Student: The target is a cold shock domain-containing protein from Gammaproteobacteria, with this sequence: MSKSPKGRSGQSPKRKPAAKPANRPAPVNSAKETGIVKWFNVKKGFGFITRDAGDDIFVHYRNIEGNGRRAIAEGDRVQFVVIDGDKGLQADEVETI

The binder is a nanobody, starting as: EVQLLESGGGLVQAGDSLRLSCAASGRTVSVIYMGWFRQAPGKEREFVAAIEVYLDGTYYADSVKGRFTISRDNAKNTVYLQMNSLKPEDTAIYYCAAITYSDDDTYDDPSEYIYWGQGTQVTVSS

In silico complex, binder last:
Amino acid sequence: MSKSPKGRSGQSPKRKPAAKPANRPAPVNSAKETGIVKWFNVKKGFGFITRDAGDDIFVHYRNIEGNGRRAIAEGDRVQFVVIDGDKGLQADEVETI
Amino acid sequence: EVQLLESGGGLVQAGDSLRLSCAASGRTVSVIYMGWFRQAPGKEREFVAAIEVYLDGTYYADSVKGRFTISRDNAKNTVYLQMNSLKPEDTAIYYCAAITYSDDDTYDDPSEYIYWGQGTQVTVSS
């Protein structure tokens, strides 16, 4: 049985990312960072990214662009912004690259 | 590594309140649960309460529900256990503990906790 291929979509017009919830903090720095997903637990909906600087940063599925808990996996290269929320630094606007 | 330092234990009367503190230091970014366990003389260490560091979950042993409240000050990396309506059976050494990874609901299993404080004594006299 073949795997479900992730076919490349055609050249569709880019769409603006979904609006963030009103209570989400602004990014600490608008410049995006890159890193690698250290692990992501699909059941719990969160995980960690190892930033290029070597520090880990928390990521929740709500802060990942695309479709939910399955948008990233261990080993994926990602880009993201850093936010400083009530519970500390977190990755936001996370997407694979 | 993560270091945990408990404080706030002591000798009190039944019906009194105490607040325990657990300050975390070191590489705390990967801590996902912090919890309290207790051990009375001659007994096994038992779960008291746990809190999710990055999410909103709090969890309690049945024996302390309604009396104990766990909370966290994220800016200080400090977890608190507010213990109200204390009873003599609450007498124990209270340990703070932390998990840096979990695939399951393991917040109440002491064998899953990697980092432990040295403990603080709580004694409740009748």
């Amino acid at each position: 049985m073949s795997k479900s291929p992730k076919g490349r979509s055609g050249q569709s017009p880019k769409r603006k990312p979904a609006a963030k919830p009103a209570n989400r903090p602004a990014p600490v720095n608008s410049a995006k960072e890159t890193g690698i997903v250290k692990w992501f637990n699909v059941k719990k909906g969160f995980g960690f990214i190892t930033r290029d600087a070597g520090d880990d940063i928390f990521v929740h599925y709500r802060n990942i662009e695309g479709n939910g808990r399955r948008a990233i996996a261990e080993g994926d290269r990602v880009q993201f912004v850093v936010i400083d929320g009530d519970k500390g630094l977190q990755a936001d606007e996370v997407e694979t690259i | 590594e993560v270091q945990l330092l408990e404080s706030g234990g002591g000798l009190v009367q039944a019906g009194d309140s105490l607040r325990l503190s657990c300050a975390a230091s070191g590489r705390t970014v990967s801590v996902i649960y912090m919890g309290w366990f207790r051990q009375a003389p001659g007994k096994e260490r038992e779960f008291v309460a746990a809190i999710e560091v990055y999410l909103d979950g709090t969890y309690y042993a049945d024996s302390v529900k309604g009396r104990f409240t766990i909370s966290r000050d994220n800016a200080k990396n400090t977890v608190y256990l507010q213990m109200n309506s204390l009873k003599p059976e609450d007498t124990a050494i209270y340990y703070c503990a932390a998990i840096t990874y979990s695939d399951d609901d393991t917040y109440d299993d002491p064998s899953e906790y990697i980092y432990w404080g040295q403990g603080t004594q709580v004694t409740v006299s009748s």

Where does it sit?

Tutor: On a face of strands bearing the target's aromatic W39, F46, F48 and F58, with K44 and K87 in nearby loops. Numbering is sequential along each chain. Every structure and outcome here is computed, not measured.

Student: Binder L55, in CDR2, rests against target F46 and H60, and its backbone hydrogen-bonds to K87. Is the L55->I variant predicted to bind worse?

Tutor: No, about equally, so the parent sequence stays. The binder shifts, and isoleucine keeps only F46. That hydrophobic contact may be leucine's main contribution.

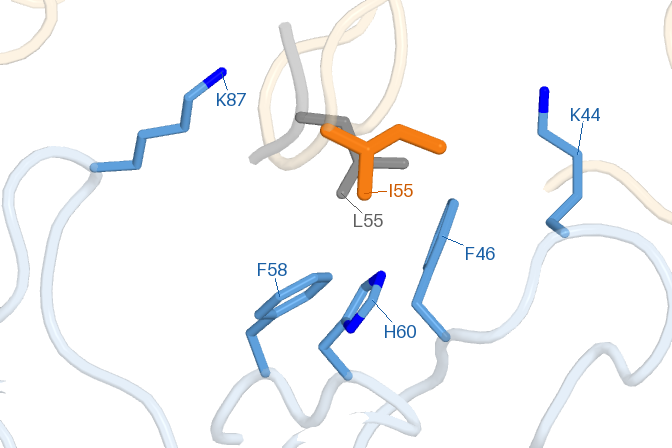
L55->I, with the old side chain gray, the new one orange, and target residues including F46, H60 and K87 blue. Dashes in these pictures mark polar contacts in a single prediction; the discussion ignores those that don't recur across predictions.

Student: Binder V53, also in CDR2, only grazes target K87. What does V53->T do to the predicted strength of the complex?

Tutor: It weakens it greatly, and the change is dropped. No reliable pose emerges. Threonine adds polarity at similar size, but valine's faint contact doesn't explain such a loss.

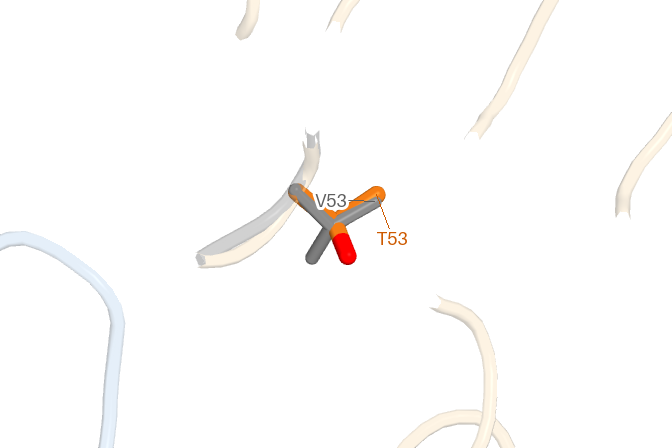
V53->T, laid onto the parent sequence's pose.

Student: In CDR3, D105 forms a salt bridge with target K44. Does D105->W strengthen the modelled hold on the target?

Tutor: No, predicted binding stays roughly where it was, and D105 remains. The pose moves, tryptophan only brushes K44, and binder Y33 loses its hydrogen bond to that lysine. These polar links seem dispensable.

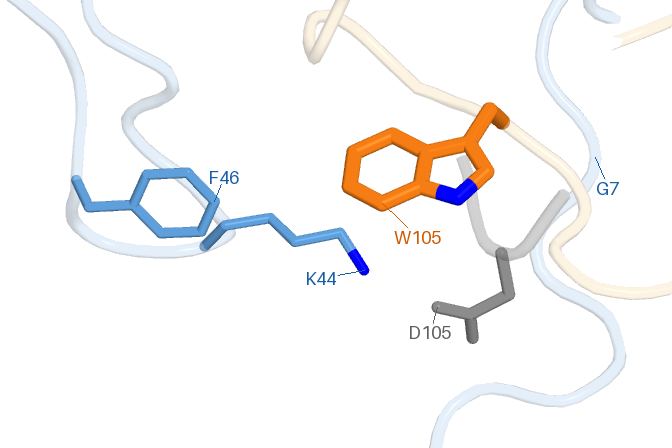
D105->W, with target G7, K44 and F46.

Student: S30, in CDR1, lightly touches target F48. Is the S30->D variant expected to bind worse?

Tutor: No, better, and it becomes the parent sequence. The aspartate forms a salt bridge with target K38 and lies against target D56. Attraction to the lysine probably outweighs repulsion between the acids.

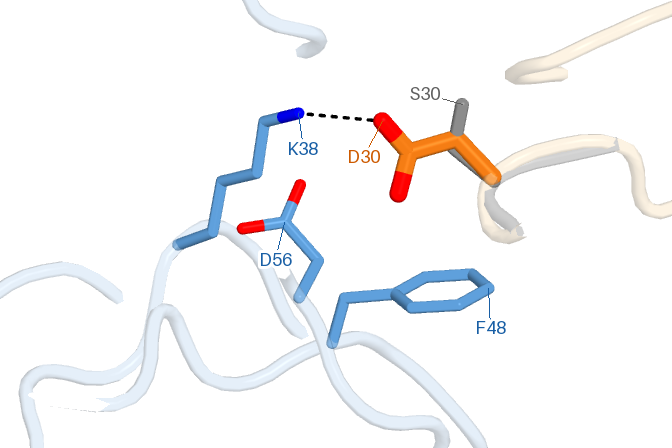
S30->D, with target K38, F48 and D56.

Student: Y54, in CDR2, lies against target F48 and F58. What does Y54->W do to the computed strength of the complex?

Tutor: It strengthens it, and the change is kept. Tryptophan holds both phenylalanines and also reaches target K87 and G88. Its larger ring system likely covers more of the site, although binder D104 loses its backbone hydrogen bond to target K44.

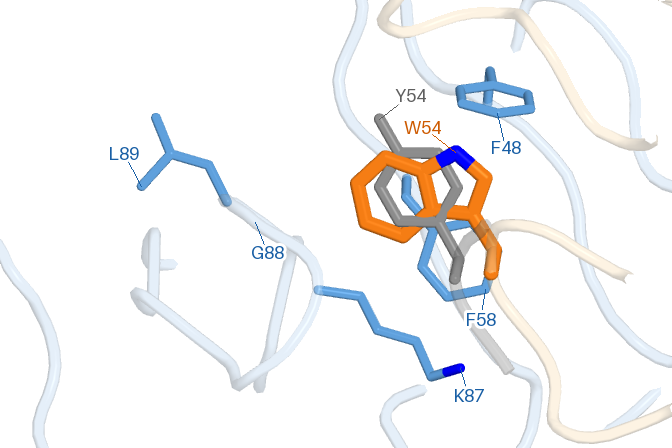
Y54->W, with target F48, F58, K87 and G88.

Student: Binder V53 grazes target K87, L55 now contacts target F46 and bonds to K87, and CDR3's D103 skims target N41. Do V53->T, L55->F and D103->T together strengthen the hold?

Tutor: Yes, predicted binding strengthens, and all three enter the parent sequence. In a shifted pose, F55 meets target F46, F58 and H60, plausibly a good setting for an aromatic ring. Both threonines touch the target only faintly. Binder S102 settles against target W39, and both it and binder D104 hydrogen-bond to target N41, while framework N74 lets go of target D86 and K87. This variant alone can't assign credit, but it shows that V53->T, harmful earlier, is tolerated in this setting.

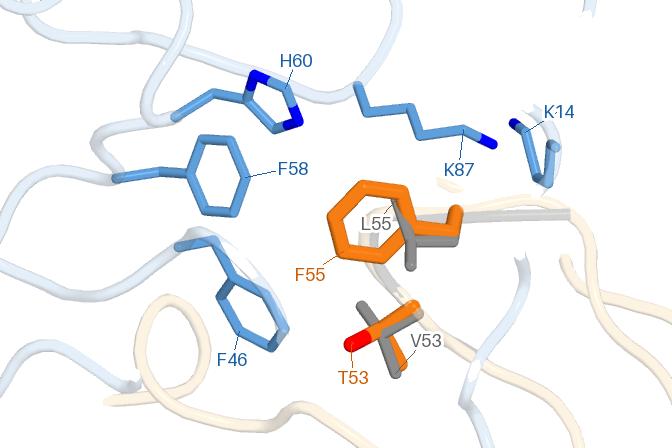
L55->F and V53->T, with target F46, F58, H60 and K87.

Student: Y59, in CDR2, just reaches target P5. Is the Y59->S variant predicted to bind worse?

Tutor: Yes, worse, so Y59 stays. Serine has no lasting target contact. As the pose moves, binder D104 loses its bond to target N41, and binder S102 presses against N41. The tyrosine might support the loop's position, but the contacts don't settle it.

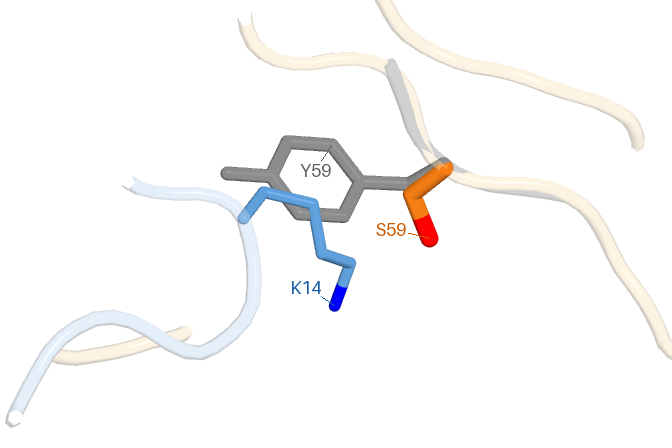
Y59->S, with target K14.

Student: Binder F55 sits against target F46, F58 and H60, binder D56 pairs with target K87, and CDR3's Y107 has no consistent partner. What do F55->W, D56->Q and Y107->R do to the complex?

Tutor: They sharply weaken predicted binding, and none is kept. There is no dependable pose to inspect. Extra bulk at 55 and loss of the salt bridge at 56 are both plausible causes, but this variant can't separate the changes.

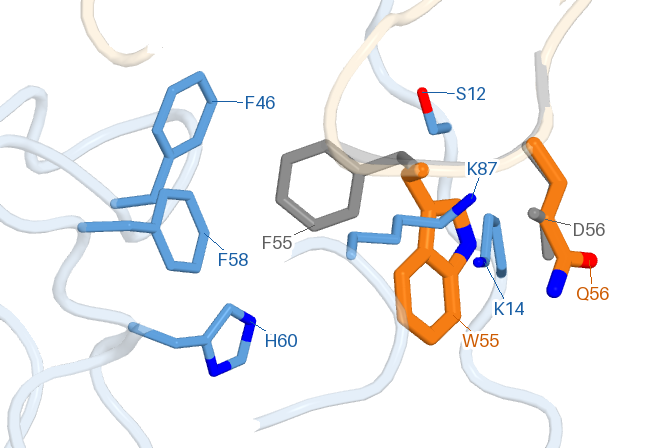
F55->W and D56->Q on the parent sequence's pose, with target F46, F58, H60 and K87.

Student: Binder W54 spans target F48, F58, K87 and G88. Does the reversal W54->Y strengthen the hold?

Tutor: No, predicted binding gets weaker, so W54 stays. Tyrosine keeps the phenylalanines but misses K87 and G88. The shifted pose also brings binder R27 near the like-charged target K38 and breaks binder D104's bond to target N41. Tryptophan is favored in both backgrounds, probably for its reach.

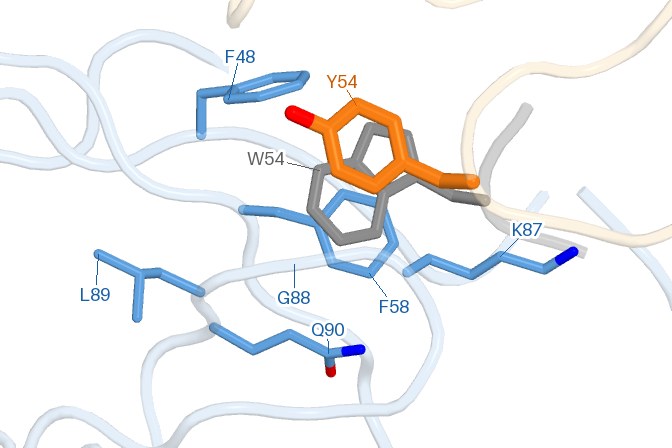
W54->Y, with target F48, F58, K87 and G88.

Student: With that same tryptophan spanning the phenylalanines and the loop, is the W54->D variant expected to bind worse?

Tutor: Yes, far worse, and it is discarded. The binder can't be placed with confidence. A short, charged side chain presumably covers little of the aromatic patch and is costly to remove from water.

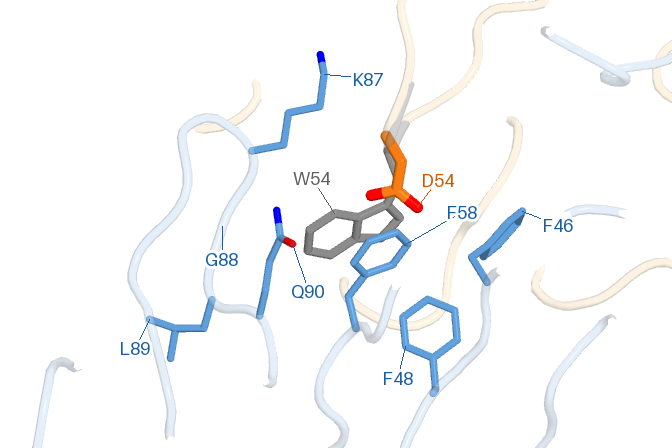
W54->D on the parent sequence's pose, with target F48, F58 and K87.

Student: Alongside W54's contacts, CDR1's V29 leans on target D56, and CDR3's S102 engages target W39 and N41. What do V29->Y, W54->E and S102->I do to the predicted strength?

Tutor: They reduce it greatly, leaving no trustworthy pose, and the parent sequence stands. An acid at 54 is suspect given the aspartate result, though the bulkier residues at 29 and 102 could contribute.

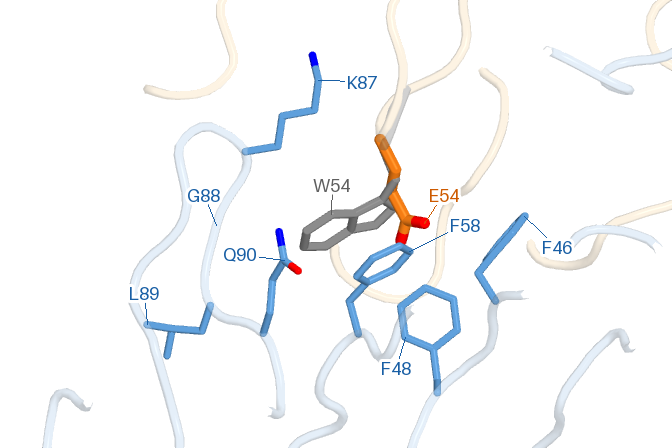
W54->E on the parent sequence's pose, with target F48, F58 and K87.

Student: Binder F55 lies among the rings of target F46, F58 and H60. Does F55->E strengthen the hold?

Tutor: No, predicted binding gets much weaker, so F55 stays. Glutamate retains only F46, the pose shifts, and binder D104's bond to target N41 goes. A carboxylate seems poorly suited to this largely nonpolar patch.

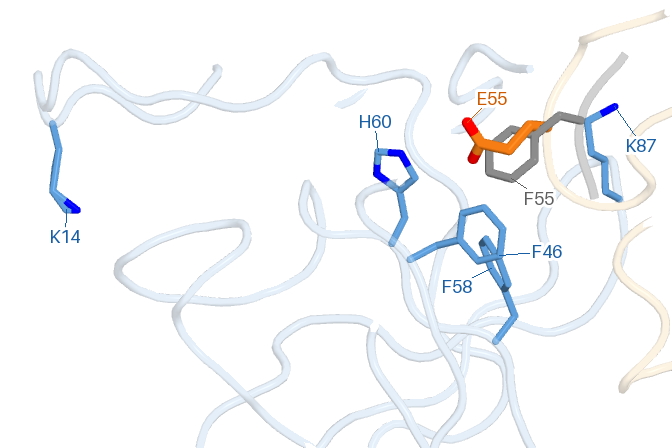
F55->E, with target F46, F58 and H60.

Student: Binder Y107 makes no regular contact with the target. Is the Y107->W variant predicted to bind worse?

Tutor: No, about equally, and the parent sequence is unchanged. Tryptophan finds no stable partner either. The pose shifts, bringing binder D105 against target K44 and breaking binder D104's bond to target N41. Losing that bond therefore may not explain the earlier setbacks.

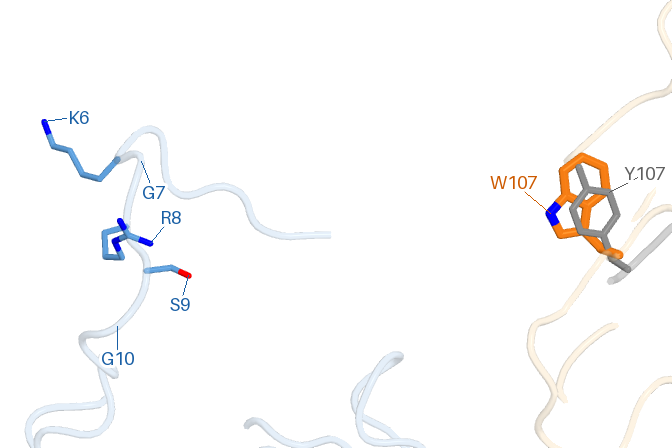
Y107->W, with target K6 through G10.

Student: What does the reversal F55->L, removing the ring that meets target F46, F58 and H60, do to the modelled strength?

Tutor: It weakens it, so F55 is retained. In a shifted pose, leucine keeps F46 and regains the backbone bond to target K87, but misses F58 and H60, while binder R27 approaches the similarly charged target K38. This isolates position 55 and suggests that phenylalanine contributes to the earlier combined gain.

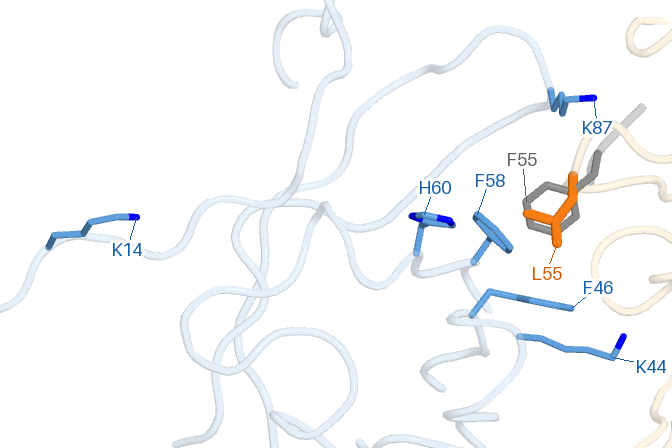
F55->L, with target F46, F58, H60 and K87.

Student: Binder V29 rests on target D56, CDR1's Y33 now only skims target K44, and binder S102 contacts target W39 and bonds to N41. Do V29->Y, Y33->L and S102->V strengthen the hold?

Tutor: No, predicted binding gets far weaker, and all are dropped. Y29 merely brushes target F48, D56 and L89, and L33 has no lasting contact. V102 touches target W39, N41, K44 and F46 but lacks serine's hydrogen bond. With the pose shifted, binder I32 also loses target W39. Larger residues may unseat the binder, but no single change can be blamed.

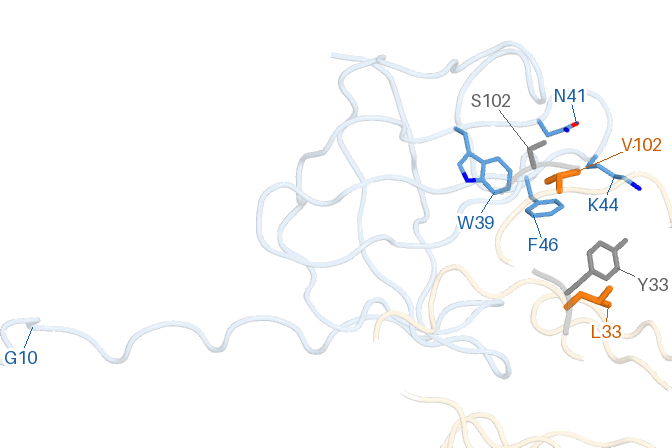
S102->V and Y33->L, with target W39, N41, K44 and F46.

Student: Take binder F55 again, against target F46, F58 and H60. Is a variant with only F55->W expected to bind worse?

Tutor: Yes, far worse, so it isn't kept. Tryptophan meets target H60 and R62 but leaves both phenylalanines. As the binder moves, its V29 and D30 lose target D56, and D30's salt bridge to target K38 breaks. The ring is probably too large here, which could also account for the earlier combination containing it.

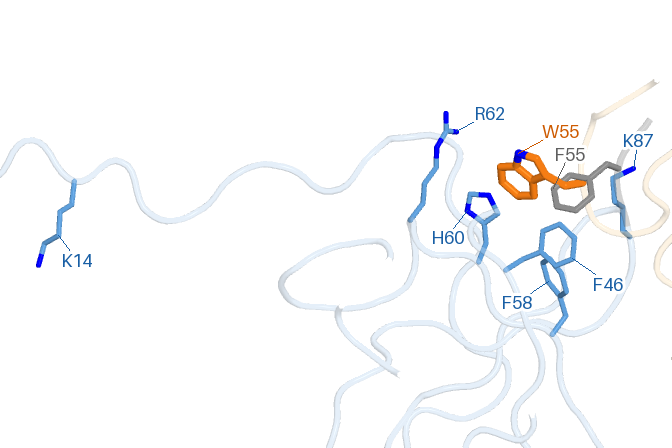
F55->W, with target F46, F58, H60 and R62.

Student: Which design comes out best overall?

Tutor: The one carrying S30->D, V53->T, Y54->W, L55->F and D103->T. It is predicted to bind far better than the start, with a confidently modelled interface: EVQLLESGGGLVQAGDSLRLSCAASGRTVDVIYMGWFRQAPGKEREFVAAIETWFDGTYYADSVKGRFTISRDNAKNTVYLQMNSLKPEDTAIYYCAAITYSTDDTYDDPSEYIYWGQGTQVTVSS

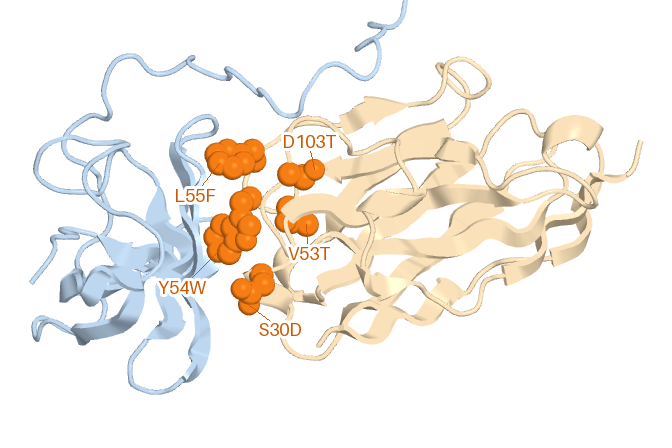
The final complex, with the target pale blue, the binder pale orange, and side chains that differ from the start as orange spheres.

Student: So what does this target want from a binder?

Tutor: The predictions favor covering its aromatic face with rings of matching size. Binder position 54 does best with tryptophan, spanning target F48, F58, K87 and G88, and position 55 with phenylalanine, against target F46, F58 and H60. Binder I32 adds hydrophobic contact with target W39, F46 and F48, though it is never varied.

Around that core, they favor aspartate at binder 30, paired with target K38. The best design also has binder D56 paired with target K87, a compact V29 against target D56, and polar S102 and D104 bonding to target N41, though none of these is tested alone.

They disfavor acids at 54 or 55, tyrosine at 54, and leucine or especially tryptophan at 55. They also call for care with binder residues such as Y59, which hardly meets the target yet costs predicted binding when cut down to serine.